The target is a phage tail tube protein from Xanthobacter, or possibly one domain of it, with the sequence MTQGISASGRKMLVKLGDGASPEVFAAPCAMTSRGLNRTKEVNASTSPDCDDLDAVPWTEQEVLSRSWAVSGSGKILKAHVAIWDDFFDLDTAKNLQVDITFSDATVRRYSGAAHLTEFNITGEDGDKVTYDVTLTGDGPLTAATV

Its binding site spans several strands, the adjoining loops and a helix. The binder is a 75-residue minibinder that meets this surface with two helices and starts as SDEEEAIEREFRRRFEFLFEMFEAFLDRFREFLEAAEGSEDEEEVRLELFIFRRELRELIENFELVRRAYREARQ

Every structure and binding effect described here is computed, not measured.

At the outset, the binder's first helix follows the target loop from Asp18 to Cys29 and reaches the target helix at His80. Its second helix crosses the strands bearing Lys11, Thr101 and Val107. Each step modifies the best design so far, the current lead, and is judged against it.

The first step is I51V/R54L, in the second helix. Ile51 rests against target Lys11 and Thr101, while Arg54 lies on Val107, near the like charge of Arg109. Following these substitutions, the binder is predicted to bind more weakly, and the starting design stays. Val51 keeps the same partners, but Leu54 has no steady contact. Losing arginine's reach may cost more than relieving its repulsion gains, although the pair does not separate the two substitutions.

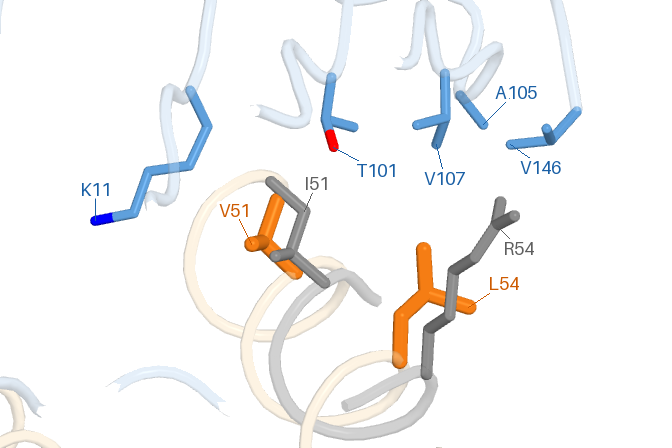
I51V/R54L near target Lys11, Thr101 and Val107, with old side chains gray, new ones orange and target residues blue. The close-ups each come from a single predicted structure, whose polar contacts are dashed; the discussion ignores those that don't recur across predictions.

In E44D/F52H, Glu44 starts with a salt bridge to target Lys11, and Phe52 has no steady partner. The predicted consequence for complex formation is a gain, and this variant becomes the current lead. Asp44 keeps the bridge, and His52 stays off the target. Elsewhere, binder Ala24 and Arg28 engage target Pro28, and Glu55 meets target Leu13. The helices may settle more closely, though neither substitution can be credited alone.

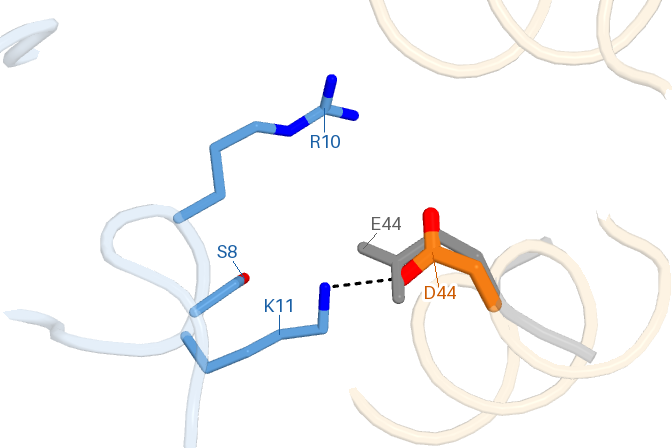
E44D beside target Ser8, Arg10 and Lys11.

E48Q/E58S removes two acids from the second helix. Glu48 pairs with target Arg10 and Lys11; Glu58 pairs with Lys15 and Arg109 but lies near Asp99. The binder carrying these substitutions roughly matches the current lead in predicted binding and is not adopted. Gln48 still leans on Lys11, while Ser58 only grazes Lys15 and Phe25. The lost salt bridges may be worth little once desolvation and the repulsion from Asp99 are paid for.

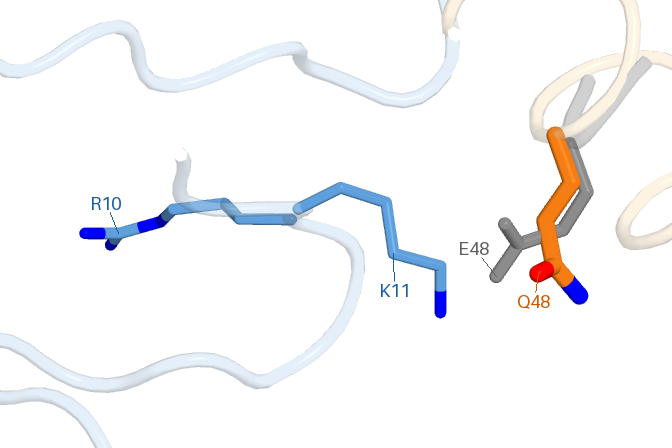
E48Q beside target Arg10 and Lys11.

R14V/V66E alters both helices where they meet the loop. Arg14 forms a salt bridge with target Asp18, touches Ala20 and hydrogen-bonds to the Pro22 backbone; Val66 contacts Val24. Set against the current lead, the variant is a far weaker predicted binder and is dropped. It cannot be placed reliably on the target. Valine cannot supply arginine's polar bonds, and glutamate probably suits this acidic loop poorly.

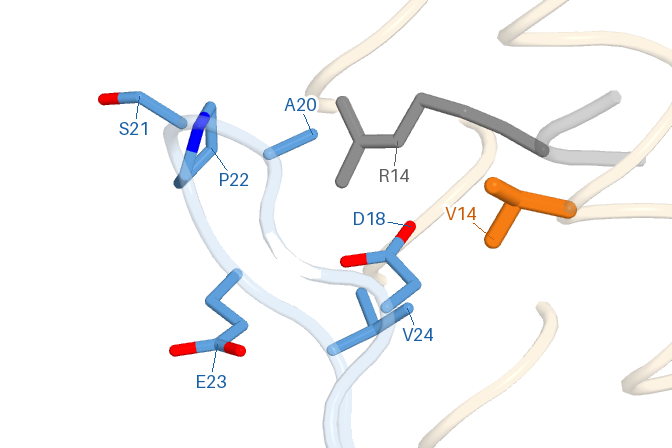
R14V, laid onto the earlier design's pose, near target Asp18, Ala20 and Pro22.

E31D/I51V shortens Glu31, which has no lasting target contact, and Ile51, which lies on Lys11 and Thr101. In a word, the predicted effect is neutral, and the current lead stands. Asp31 remains free, Val51 retains its partners, and binder Leu47 adds target Phe102. Valine appears tolerated here, which makes R54L the likelier source of the loss in the first step.

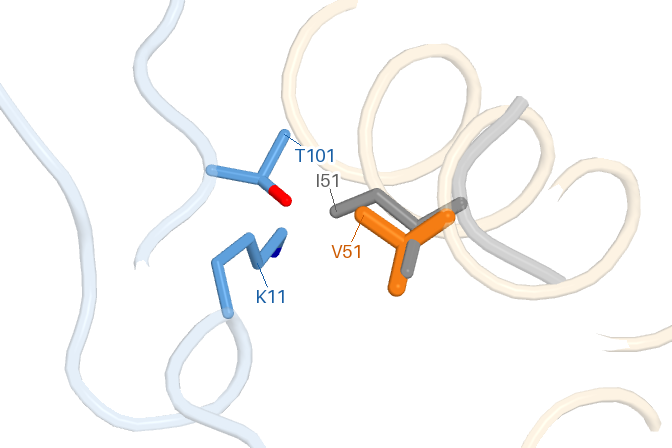
I51V against target Lys11 and Thr101.

A24L/R28V/L47W/E48Y involves both helices. Ala24 touches target Pro28, and Arg28 bonds to that proline's backbone and contacts Ala30. Leu47 sits among Lys11, Ser103 and Ala105, and Glu48 pairs with Arg10 and Lys11. Following these substitutions, modelled binding is far weaker, and none is kept. Leu24 and Val28 find contacts around target Cys29 and Leu77, but Trp47 has no steady partner and Tyr48 merely brushes Cys29. The added bulk seems to shift the binder away from its hold on Lys11.

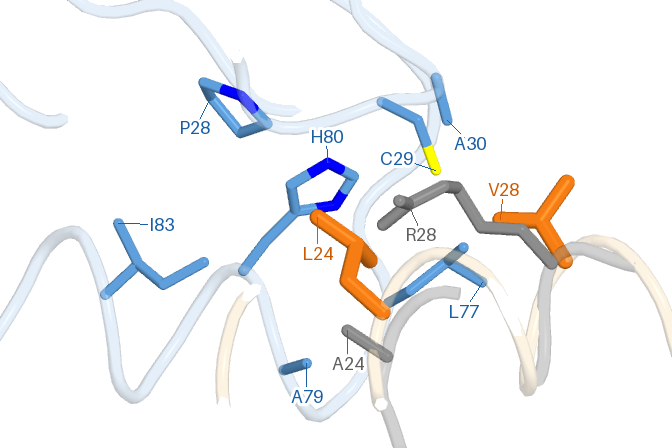
A24L/R28V, with the old binder laid onto the new pose, near target Pro28, Cys29, Ala30 and Leu77.

E20D/M21F/I51V/R54L combines the first step's pair with changes to Glu20, which meets target Ala79, His80 and Ile83, and Met21, which covers Ala26 through Pro28. This binder is predicted to underperform the current lead by a wide margin and is set aside. Phe21 extends to His80 and Ile83, and Val51 holds its place, but Asp20 scarcely reaches the target helix and Leu54 hardly meets Val107. Shortening at 20 and 54 may be responsible, as may the ring's bulk.

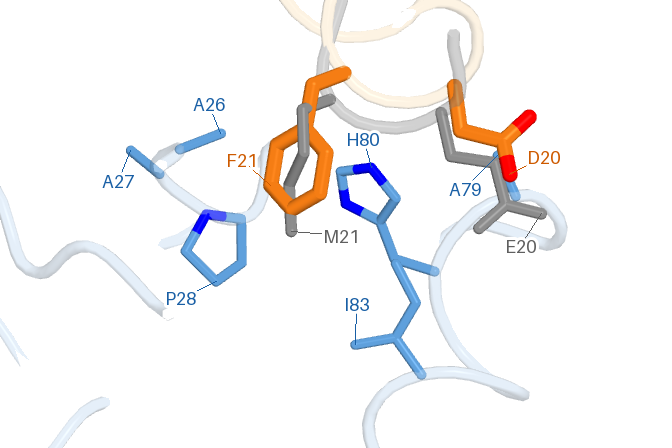
E20D/M21F between target Ala26 to Pro28 and Ala79, His80 and Ile83.

F17I/E31T replaces Phe17, which lies against target Asp18 and Val24, and the unengaged Glu31. Compared with the current lead, the variant is a far weaker binder in the prediction and is discarded. No dependable arrangement of the complex emerges. Since position 31 lies off the interface, the likelier cause is the exchange of a broad ring for a smaller, β-branched side chain.

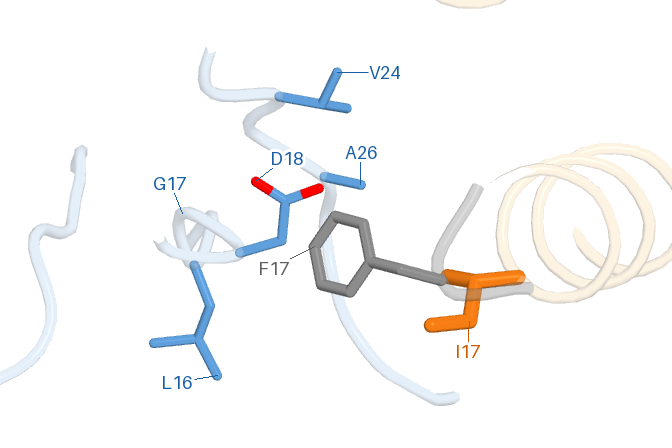
F17I near target Asp18, Val24 and Ala26.

R28K/L47M changes Arg28, at target Pro28 and Ala30, and Leu47, at Lys11, Ser103 and Ala105. The computed verdict, in a word, is worse, so the current lead remains. Met47 keeps leucine's partners. Lys28 still touches Ala30 but loses the hydrogen bond to the Pro28 backbone, and binder Ala24 also leaves Pro28. The guanidinium group may secure this loop in a way that charge alone does not.

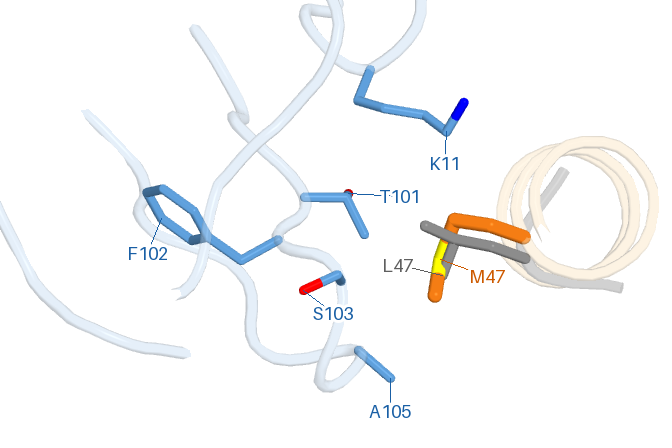
L47M among target Lys11, Ser103 and Ala105.

In L18F/E55K, the original Leu18 just reaches target Val24, and Glu55 rests on Leu13. Following these substitutions, the binder is expected to bind far more weakly, and neither is retained. Its position is too uncertain to assign contacts. A ring at 18 might crowd the loop, or lysine might be repelled by the strand carrying target Lys11 and Lys15.

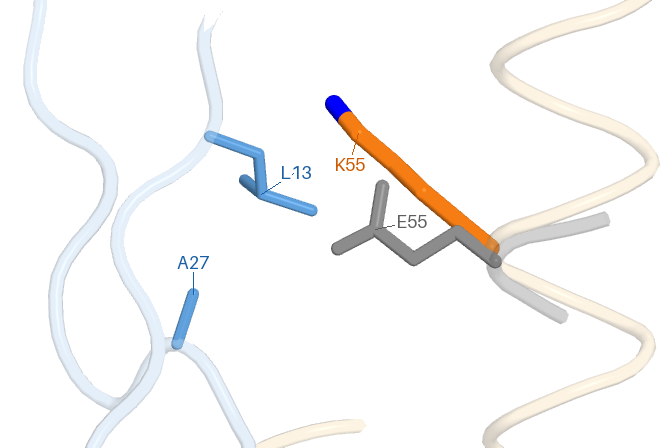
E55K near target Leu13 and Ala27.

F17H/L47Y/E55K/L59I alters Phe17 on target Asp18 and Val24, Leu47 by Lys11, Glu55 on Leu13, and Leu59, which skims Ala26. The predicted consequence for complex formation is a large loss, and the variant is rejected. With no reliable binding geometry, blame cannot be divided, although removal of Phe17 and introduction of Lys55 have each accompanied a large loss already.

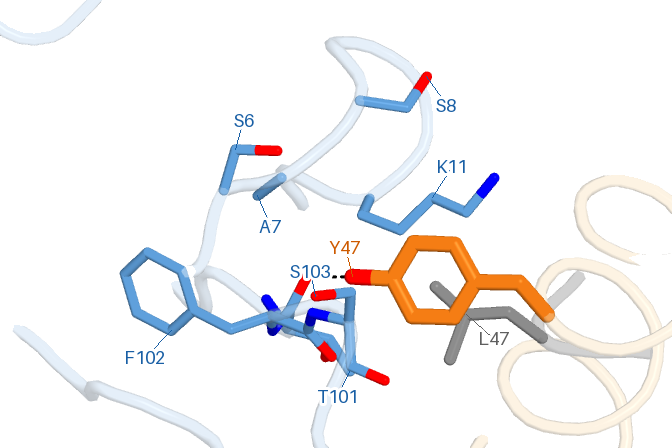
L47Y near target Lys11, Thr101 and Ser103.

L47K/R54M replaces Leu47, which contacts target Lys11, Ser103 and Ala105, and Arg54, which contacts Val107. The resulting binder falls far short of the current lead in predicted binding and is not carried forward. The model finds no convincing placement. A lysine next to target Lys11 plausibly brings repulsion, though Met54 may contribute too.

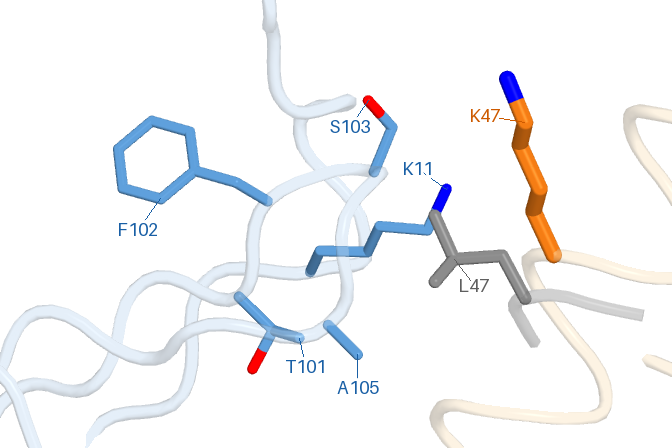
L47K among target Lys11, Ser103 and Ala105.

F17N/R54K/E55Y/V66A changes Phe17 and Val66, which share target Val24, along with Arg54 on Val107 and Glu55 on Leu13. Set against the current lead, this variant is a far weaker modelled binder and goes no further. Its contacts cannot be established. The smaller residues at 17 and 66 would leave Val24 less covered, which is one possible cause among several.

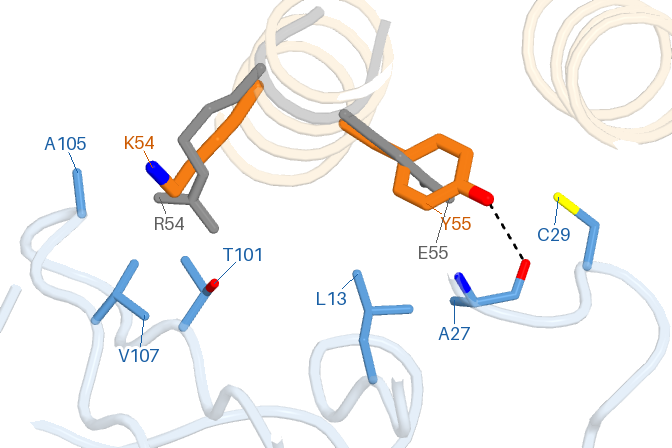
R54K/E55Y near target Leu13, Thr101 and Val107.

R14E/M21D puts acids in place of Arg14, the partner of target Asp18, and Met21, which lies over Ala26, Ala27 and Pro28. In brief, the prediction is far worse, and the current lead is unchanged. No trustworthy complex results. Glu14 would face a like charge and Asp21 a nonpolar patch, and either could disrupt recognition of the loop.

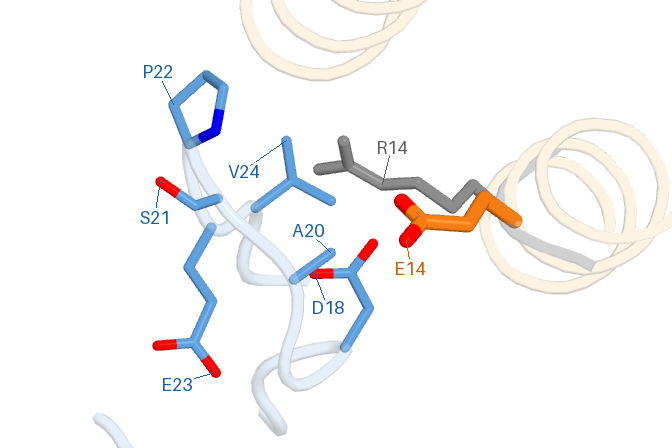
R14E, laid onto the earlier design's pose, near target Asp18, Pro22 and Glu23.

A24Y/E48K enlarges Ala24, on target Pro28, and reverses the charge of Glu48, paired with Arg10 and Lys11. Following these substitutions, predicted binding is far weaker, and both are abandoned. Tyr24 contacts Cys29 and Ala30 and bonds to the latter's backbone, but Lys48 is disengaged, and binder Phe17 moves from Asp18 and Val24 to Ala26 and Ile83. Bulk, repulsion or both appear to push the binder out of register.

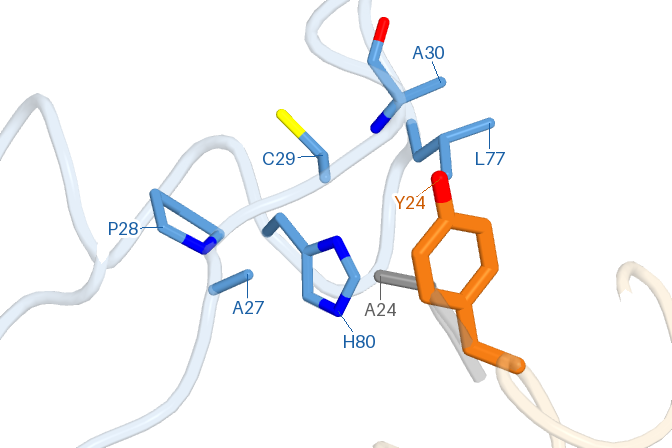
A24Y near target Pro28, Cys29 and Ala30.

M21Y/A24R/R28L/L65M replaces Met21, Ala24 and Arg28, which line the target loop between Ala26 and Ala30, and Leu65, which touches Pro22. The computed effect on complex formation is a large loss, and the current lead stays. The binder's placement is unresolved. Larger residues at 21 and 24 could crowd the loop, and leucine cannot reproduce the side-chain hydrogen bonding of Arg28.

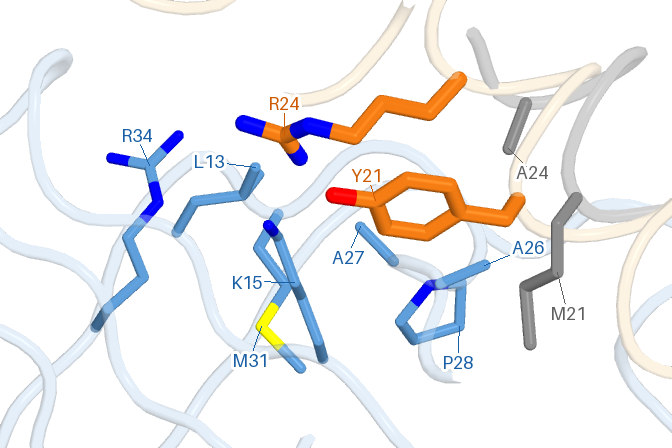
M21Y/A24R, laid onto the earlier design's pose, near target Ala26, Ala27 and Pro28.

E16R/F50H changes Glu16, which has no steady target partner, and Phe50, which touches Ala105. This binder is predicted to outperform the current lead and takes its place. Arg16 stays off the target, His50 keeps Ala105, and binder Arg54 loses its contact with Val107. These contacts do not explain the gain.

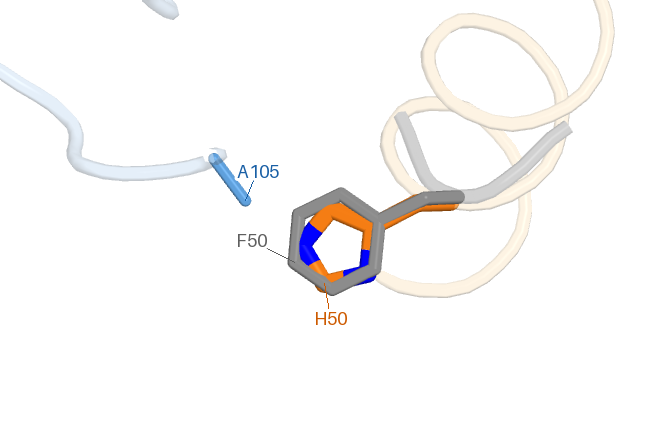
F50H beside target Ala105.

In E20I/E23Q/E31D/A69L, Glu20 begins against target Ile83, with a backbone hydrogen bond to His80. Glu23 and Ala69 only graze target Ala79 and Pro22, respectively, and Glu31 is free. Set against the current lead, the variant is a stronger predicted binder and is adopted. Ile20 keeps the hydrogen bond and fits against Ala79, His80 and Ile83, while Leu69 settles on Pro22. Gln23 and Asp31 add no contacts; binder Arg54 regains Val107, and Val66 leaves Val24. Better nonpolar coverage at 20 and 69 is the likely reason, though neither is tested alone.

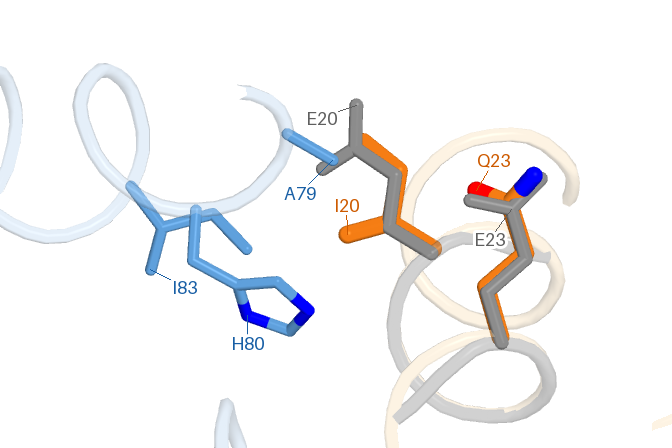
E20I/E23Q beside target Ala79, His80 and Ile83.

This design is the overall best and is predicted to bind far better than the start. It carries E16R/E20I/E23Q/E31D/E44D/F50H/F52H/A69L, giving the sequence SDEEEAIEREFRRRFRFLFIMFQAFLDRFRDFLEAAEGSEDEEDVRLELHIHRRELRELIENFELVRRLYREARQ

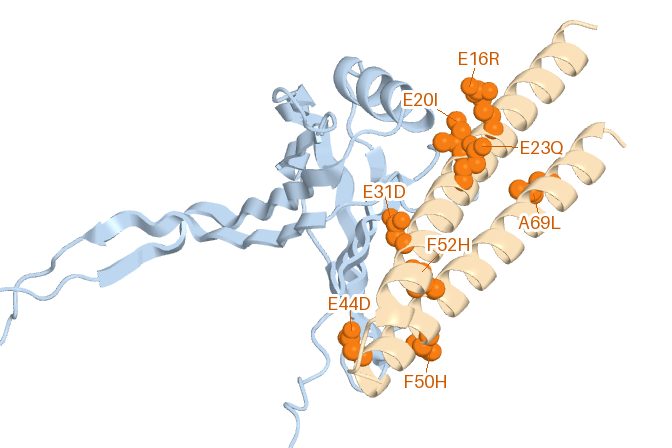
The final complex, with the target pale blue, the binder pale orange and side chains that differ from the start as orange spheres.

For this target, the predictions favor a binder that follows the loop from Asp18 to Ala30 closely. On the first helix, that means arginine at 14 for target Asp18, phenylalanine at 17 over Val24, methionine at 21 on Ala26 through Pro28, a small residue at 24, and arginine at 28 for the Pro28 backbone. Aliphatic side chains at 20, against the target helix, and at 65 and 69, against Pro22, extend the nonpolar interface.

Across the strands, the predictions favor leucine at 47 and isoleucine or valine at 51 around target Lys11, with an acid at 44 and an acidic or neutral polar residue at 48. Binder Arg54 and Glu55 appear worth keeping, whereas the salt bridges of Glu58 seem dispensable. Because the substitutions come in groups, each preference is an inference. The predictions argue against acids facing the loop at 14, 21 or 66, lysines facing the basic strand at 47, 48 or 55, and added bulk at 21, 24 or 47, even where that bulk makes new contacts.